The target is the bacterial ribosome assembly RNA-binding protein YhbY.

Target sequence: MLNGMERTRLRGEAHHLKPIVIVGENGITEGLILAVHEALCQHELIKIRMHDPEDKHAAAEQLATEAHAVLLGLRGHTVILYRPFLKI

Starting minibinder: MSKKERRKRFKRYAKVLKRLIRKARKKKGKGITLTVTISQDGEEETLTFEGSDPKELARLVLNTLHLLEIFGIKYKMSKSLKKFLKKARRQ

Backbone model:
Amino acid sequence: MLNGMERTRLRGEAHHLKPIVIVGENGITEGLILAVHEALCQHELIKIRMHDPEDKHAAAEQLATEAHAVLLGLRGHTVILYRPFLKI
Amino acid sequence: MSKKERRKRFKRYAKVLKRLIRKARKKKGKGITLTVTISQDGEEETLTFEGSDPKELARLVLNTLHLLEIFGIKYKMSKSLKKFLKKARRQ
């Protein structure tokens, strides 16, 4: 479980990231969720840009839930997700 | 979902997993080869992991198994794979 200090640090790190996944007009599809999983396999911390979401808070929560990731923040239409790699 | 639809989805997910494993791979050839058998509704696929760095390879396998659990796809680890993962943990 992430504490407040860890969340603040991760959000600071995320500030400099560019979105690497884009939720397009079709919304959160199975293909989009697979792309999110692929991104999280390469990076523990990612940004997702949403194009004109109908309900950005609901979409952000859905992305986090389906990706099994922590929702660190939602700024404008950009979602920040964190999923630490499993340690050996 | 019908059995036919589940099998189609399984093949799609297997293709994605194979792509993820291939993209994570840094160096071909020489080294360790590990396999995991995945299955759903009578369909089977083999995931092959190759690498020369035991810790990097073990991490890739563990994170791939985590995705399989998220996707609800059954998998089997051989005794040799379990032993490999245990050994990599100590290093």

All structures and all changes in binding described here come from prediction, not from measurement.

The first variant carries Tyr13Phe, in the binder's first helix, and ranks far worse than the starting design. Tyr13 packs against target Glu30 and Leu34 and hydrogen-bonds to Glu30. Phenylalanine keeps the ring but lacks the hydroxyl, and the calculation no longer places the binder with confidence. So large a response to so small a change suggests that the hydroxyl helps fix the binder's position.

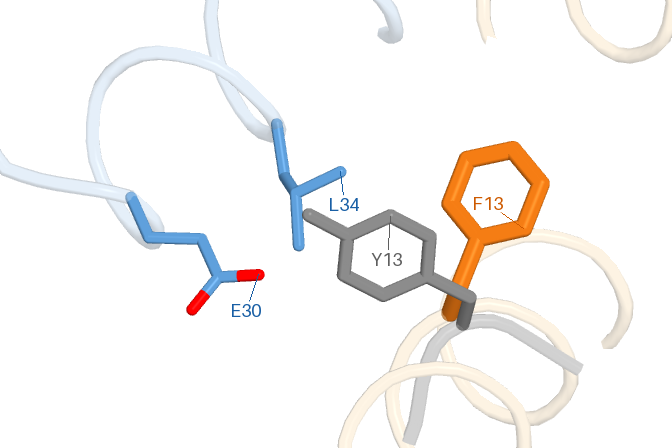
Tyr13Phe beside target Glu30 and Leu34, with the old side chain in gray, the new one in orange and target residues in blue. Here and below, any dashes link polar atoms that lie close in one sampled model; a bond that most other predictions lack is treated as absent in the text.

Asn63His, in the binder's second helix, is strongly disfavored. Asn63 lies against target Phe85 and forms a hydrogen bond with the backbone of target Leu86. With histidine, no reliable binding arrangement emerges. A rigid, bulkier ring may fit poorly this close to the target's main chain.

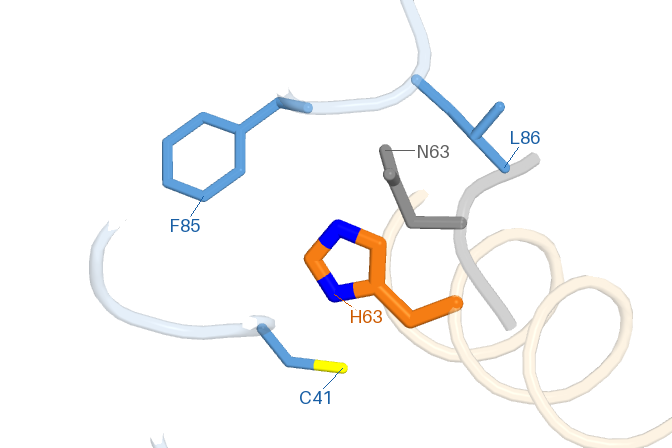
Asn63His with target Cys41, Phe85 and Leu86.

Phe71Leu in the second helix, together with Arg89Gly in the third, leaves the ranking about the same. Phe71 rests on target Leu34 and His37, and Arg89 on target Ile88, whereas the smaller replacements hardly reach these partners. Neither contact appears essential, although the paired changes could mask each other. The starting design remains the current lead.

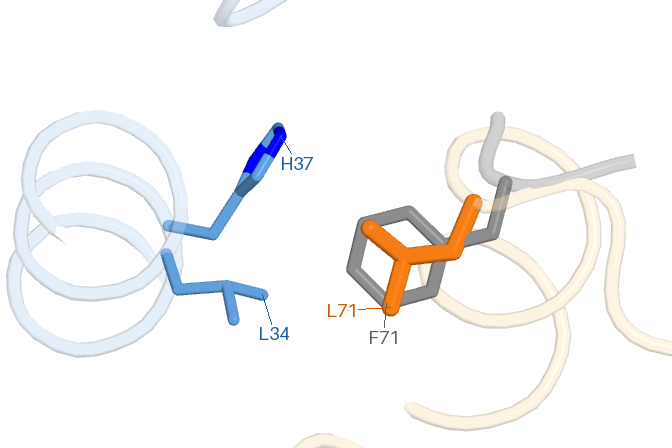
Phe71Leu with target Leu34 and His37.

With Tyr13Asn, the design ranks far worse. Asparagine can form hydrogen bonds, but it is much shorter than tyrosine and has no ring to lay against target Glu30 and Leu34. The modelled complex is uncertain, and polarity alone is evidently not enough here.

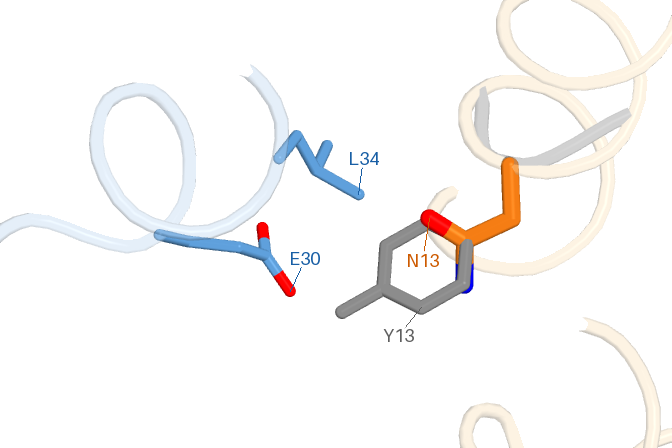
Tyr13Asn near target Glu30 and Leu34, with the variant superimposed on the earlier design's pose.

Tyr13Ala is heavily disfavored by the calculation. Alanine suits a helix, but its methyl group can replace neither the hydrogen bond to target Glu30 nor the broad contact with target Leu34, and the binder has no dependable placement. Taken together, the substitutions at this position suggest a need for both the ring and the hydroxyl at its tip.

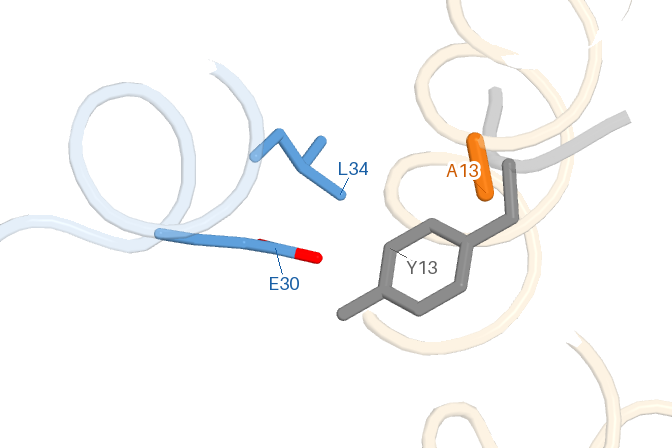
Tyr13Ala with target Glu30 and Leu34.

Combining Asn63His with Arg89Trp gives a variant that ranks far worse. The original residues contact target Phe85, Leu86 and Ile88, but the new model is too uncertain to say what their replacements touch. Asn63His alone has the same effect, so we learn only that tryptophan at binder position 89 does not rescue it.

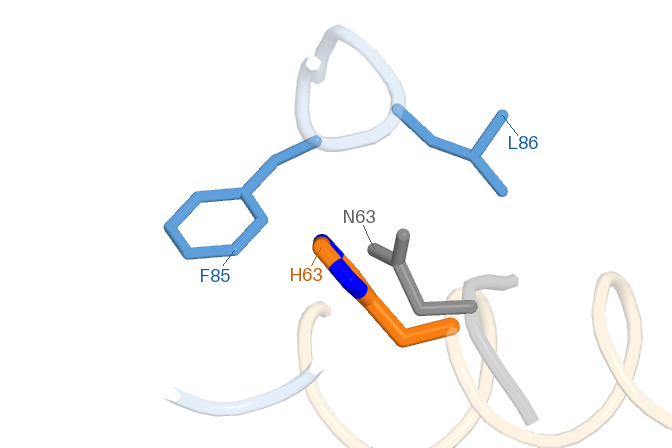
Asn63His with target Phe85 and Leu86.

Ala88Met, in the binder's third helix, ranks better and becomes the current lead. Alanine only grazes target Ile88, while the longer, flexible methionine packs against it. Binder Arg59 also gains contact with target Phe85. The likely benefit is fuller coverage of the hydrophobic side chains on the loop at the target's C-terminal end.

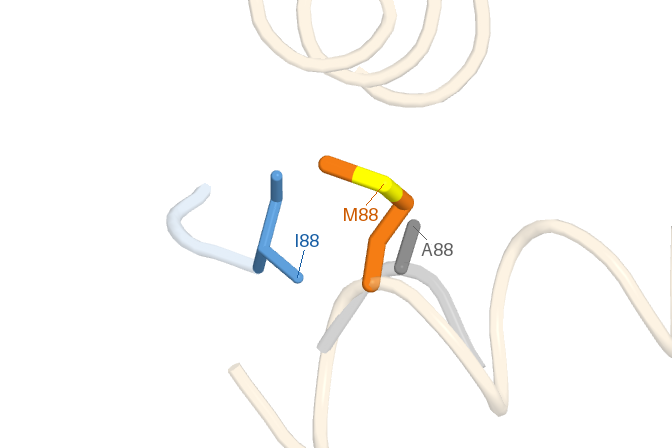
Ala88Met with target Ile88.

Arg19Met, in the first helix, ranks far below the current lead. Arg19 forms a salt bridge with target Glu38, whereas methionine, long but uncharged, makes no lasting contact with the target. Binder Leu62 picks up a contact with target Leu86, but this does not compensate. The acidic side chain seems to call for a positively charged partner.

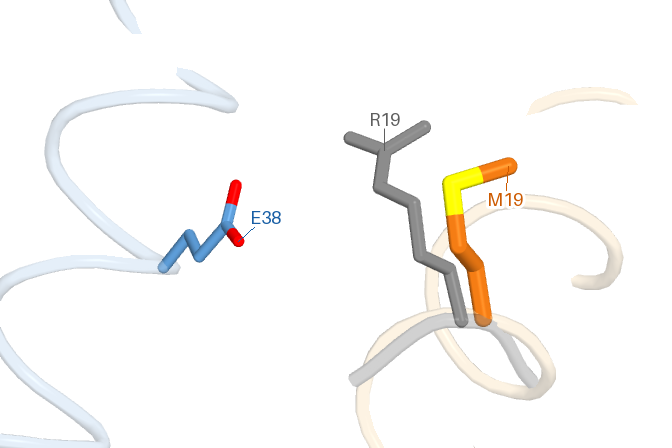
Arg19Met with target Glu38.

The next variant pairs Tyr13Phe with Ile70Leu, in the second helix, and is strongly disfavored. In the current lead, Ile70 packs against target His37 and His68, and Tyr13 still bonds to target Glu30. The variant yields no trustworthy complex. Since Tyr13Phe causes this by itself in the starting design, leucine at position 70 cannot be judged separately.

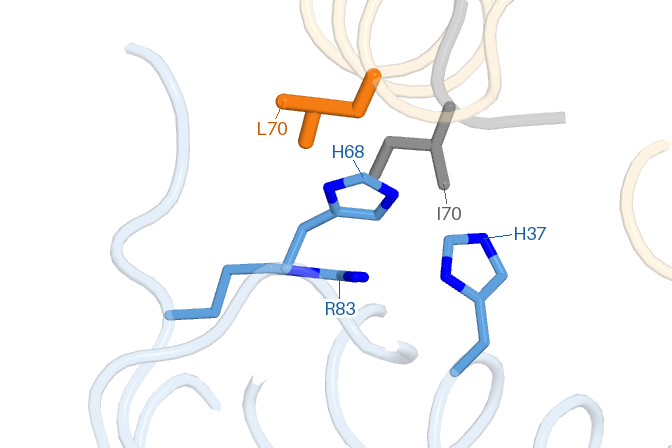
Ile70Leu with target His37, His68 and Arg83.

Leu67Ile, in the second helix, ranks worse. Leucine touches both His37 and Cys41 on the target helix, while isoleucine keeps only Cys41. New packing of binder Arg9 on target Glu30 and binder Arg12 on target Leu34 does not offset the change. The two isomers are similarly hydrophobic, so shape is the probable cause: isoleucine branches nearer the backbone and fills the space differently.

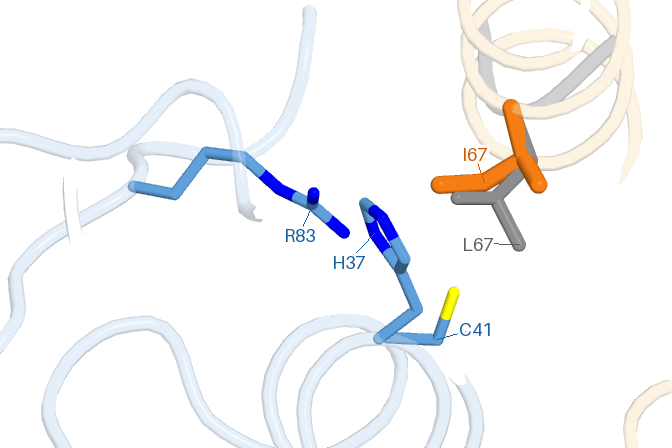
Leu67Ile with target His37, Cys41 and Arg83.

Leu20Ile in the first helix and Asn63Gln in the second together rank far better, and both pass into the current lead. Ile20 keeps the contacts that leucine makes with target Glu38 and Cys41. Gln63, one methylene longer than asparagine, gives up target Phe85 and the backbone bond to Leu86 and packs on target Cys41 instead. Elsewhere, binder Val16, Arg19 and Leu62 gain packing on target Leu34, Glu38 and Leu86, respectively.

This suggests a closer fit across the interface, though neither substitution can be credited alone. It also shows that the bond to target Leu86 is dispensable, which makes poor fit the likelier reason that histidine is disfavored at position 63.

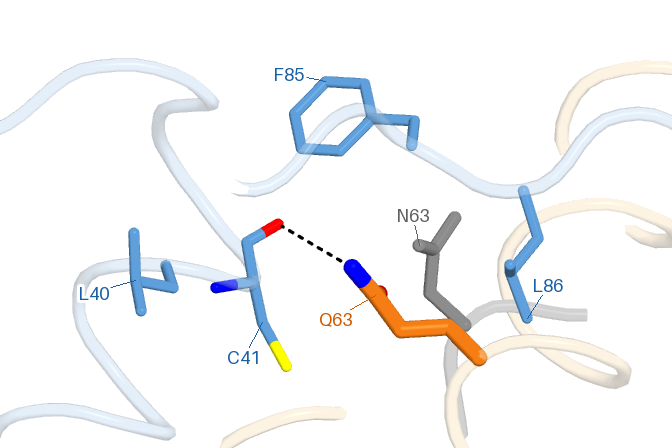
Asn63Gln with target Leu40, Cys41, Phe85 and Leu86.

Leu62Val and His66Lys, a turn apart in the second helix, make no appreciable difference to the ranking and are not kept. The shorter valine retains target Leu86 but loses Ile88. Lysine packs on target Leu86 as histidine does, presumably through the hydrocarbon part of its side chain. This edge of the interface appears to tolerate some variation.

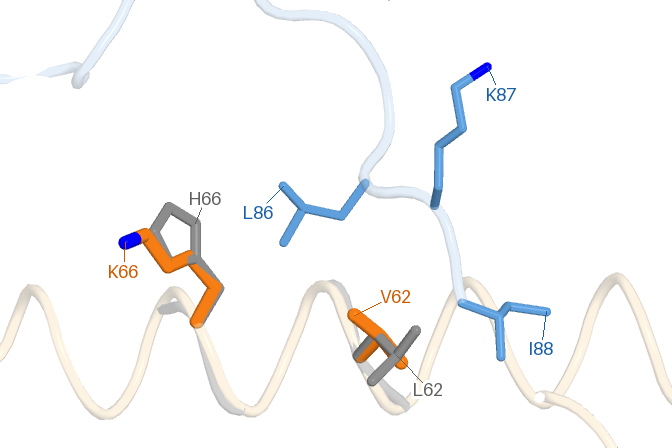
Leu62Val and His66Lys with target Leu86, Lys87 and Ile88.

A variant with Tyr13Gln and Leu67Asn ranks far worse. Amides replace both the tyrosine that engages target Glu30 and Leu34 and the leucine that, in the current lead, rests on target His37. The binder's position becomes uncertain. Both sites are already known to be sensitive, so either substitution could be responsible.

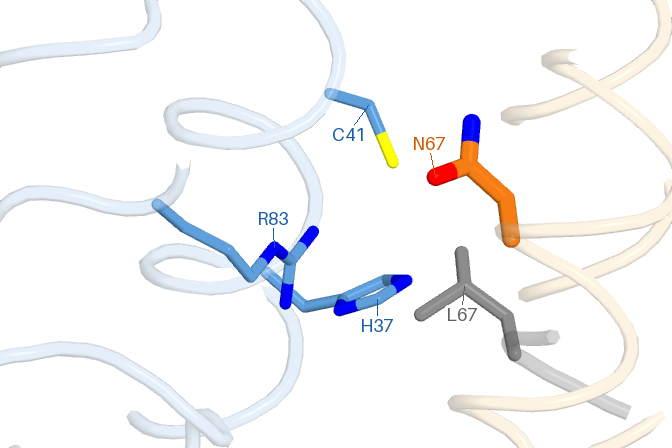
Leu67Asn with target His37, Cys41 and Arg83.

Lys28Met, in a binder loop, is disfavored. Neither lysine nor methionine makes sustained contact with the target, and the only new contact is between binder Gln63 and target Phe85. The contacts do not explain this result.

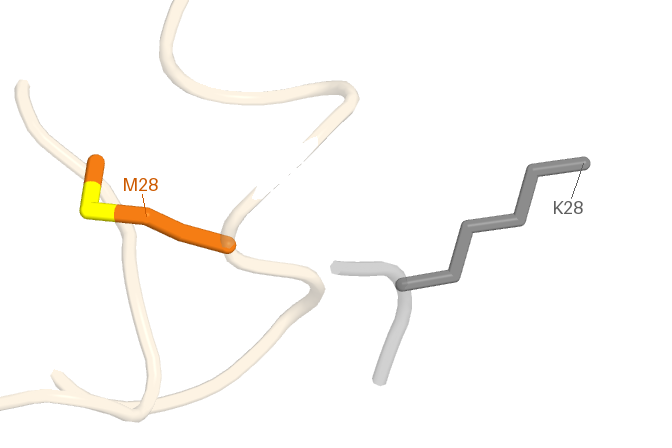
Lys28Met, with the old binder superimposed on the new pose and no target residue near enough to be drawn.

Arg9Tyr in the first helix, combined with Leu67Arg, ranks worse. Tyr9 packs on target Glu30 and Leu34 but cannot form arginine's salt bridge to Glu30. Arg67 keeps target His37 and adds packing and a backbone hydrogen bond at Cys41, but it brings a positive charge close to target Arg83.

The whole binder shifts. Its Tyr13 loses target Glu30 and meets His37, its Val16 reaches target Glu38, and its Arg59 moves from target Phe85 to Ile88. Charge repulsion and the lost bonds to Glu30 plausibly outweigh the new contacts, although the two substitutions cannot be separated.

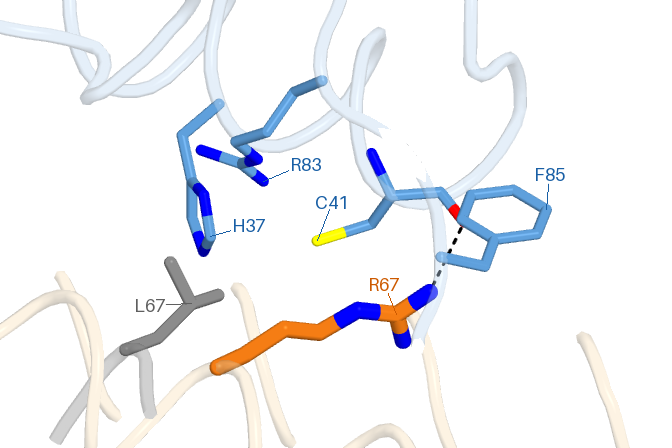
Leu67Arg with target His37, Cys41, Arg83 and Phe85.

On its own, Leu67Ser is strongly disfavored by the calculation. Small, polar serine replaces the leucine that covers target His37, and no well-defined complex is predicted. With the other variants at this position, the result points to a need for a nonpolar side chain of leucine's size and shape.

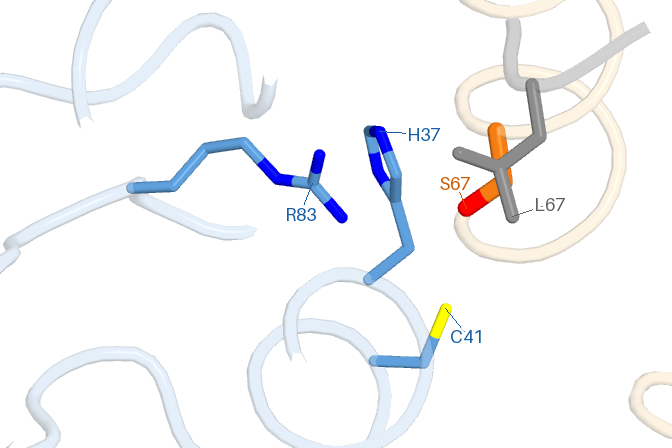
Leu67Ser with target His37, Cys41 and Arg83.

Arg19Gln, together with Arg59Lys in the second helix, ranks below the current lead. Glutamine loses both the packing and the salt bridge that Arg19 makes with target Glu38. Lysine only brushes target Phe85, against which Arg59 packs. Binder Gln63 gains contact with that phenylalanine, while binder Ile20 loses target Cys41. The outcome agrees with Arg19Met in suggesting a need for charge at position 19, but the lysine may contribute too.

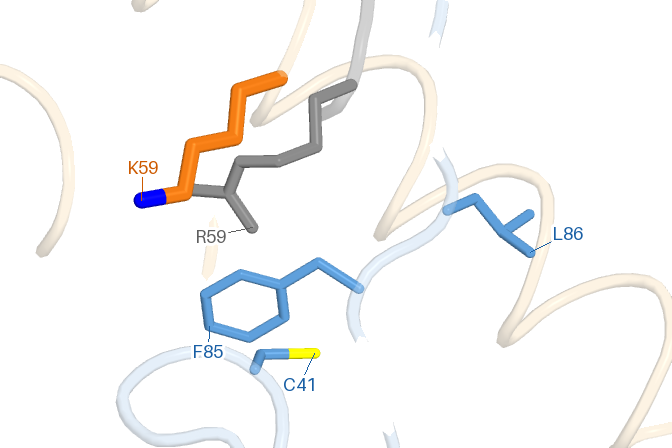
Arg59Lys with target Cys41, Phe85 and Leu86.

Val36Met in the binder's first strand, together with His66Leu, is favored, and both substitutions are kept. Position 36 has no persistent target contact before or after. Leu66 preserves histidine's contact with target Leu86 and also packs on target Arg83. A nonpolar side chain should suit both that leucine and the hydrocarbon stem of the arginine, but an indirect contribution from Met36 cannot be excluded.

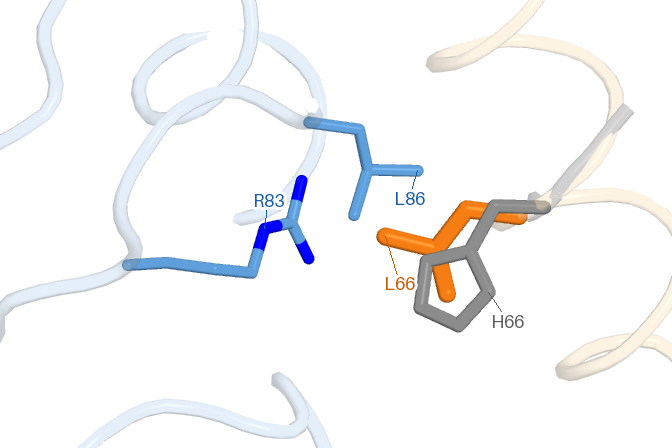
His66Leu with target Arg83 and Leu86.

This variant is the best overall. It carries Leu20Ile, Val36Met, Asn63Gln, His66Leu and Ala88Met, ranks far better than the starting design, and has a confidently predicted interface.

Final minibinder: MSKKERRKRFKRYAKVLKRIIRKARKKKGKGITLTMTISQDGEEETLTFEGSDPKELARLVLQTLLLLEIFGIKYKMSKSLKKFLKKMRRQ

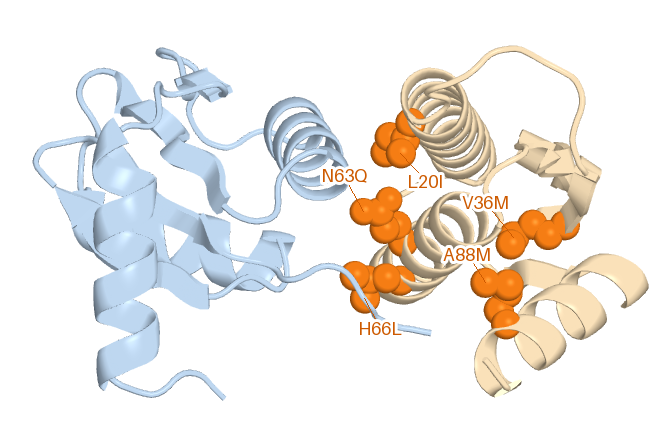
The whole final complex, with the target in pale blue, the binder in pale orange and the side chains that differ from the start as orange spheres.

Against this target, the predictions favor a first helix that complements the acidic residues Glu30 and Glu38. Binder position 13 needs tyrosine, whose hydroxyl bonds to target Glu30 while its ring packs on Leu34. Position 19 favors arginine, for its salt bridge to target Glu38. In the final model, binder Arg9 and Arg12 also pair with target Glu30, and binder Lys23 with target Glu38, while Val16 and Ile20 supply nonpolar packing on the same target helix.

From the second helix, the predictions favor leucine at position 67, against target His37 and flanked by binder Ile70 and Phe71. Glutamine at 63, favored together with Ile20, packs on target Cys41 and in the final model hydrogen-bonds to its backbone. The target's C-terminal loop is best served by nonpolar cover: methionine at binder position 88 against Ile88 and, less certainly, leucine at 66 against Arg83 and Leu86. Binder positions 62, 71 and 89 appear more forgiving.

The changes to avoid, by these predictions, are replacing Tyr13, even with phenylalanine, removing the charge at 19, and placing histidine at 63. At position 67, a small polar or beta-branched side chain is disfavored, and a positive charge so near target Arg83 is probably unwelcome as well.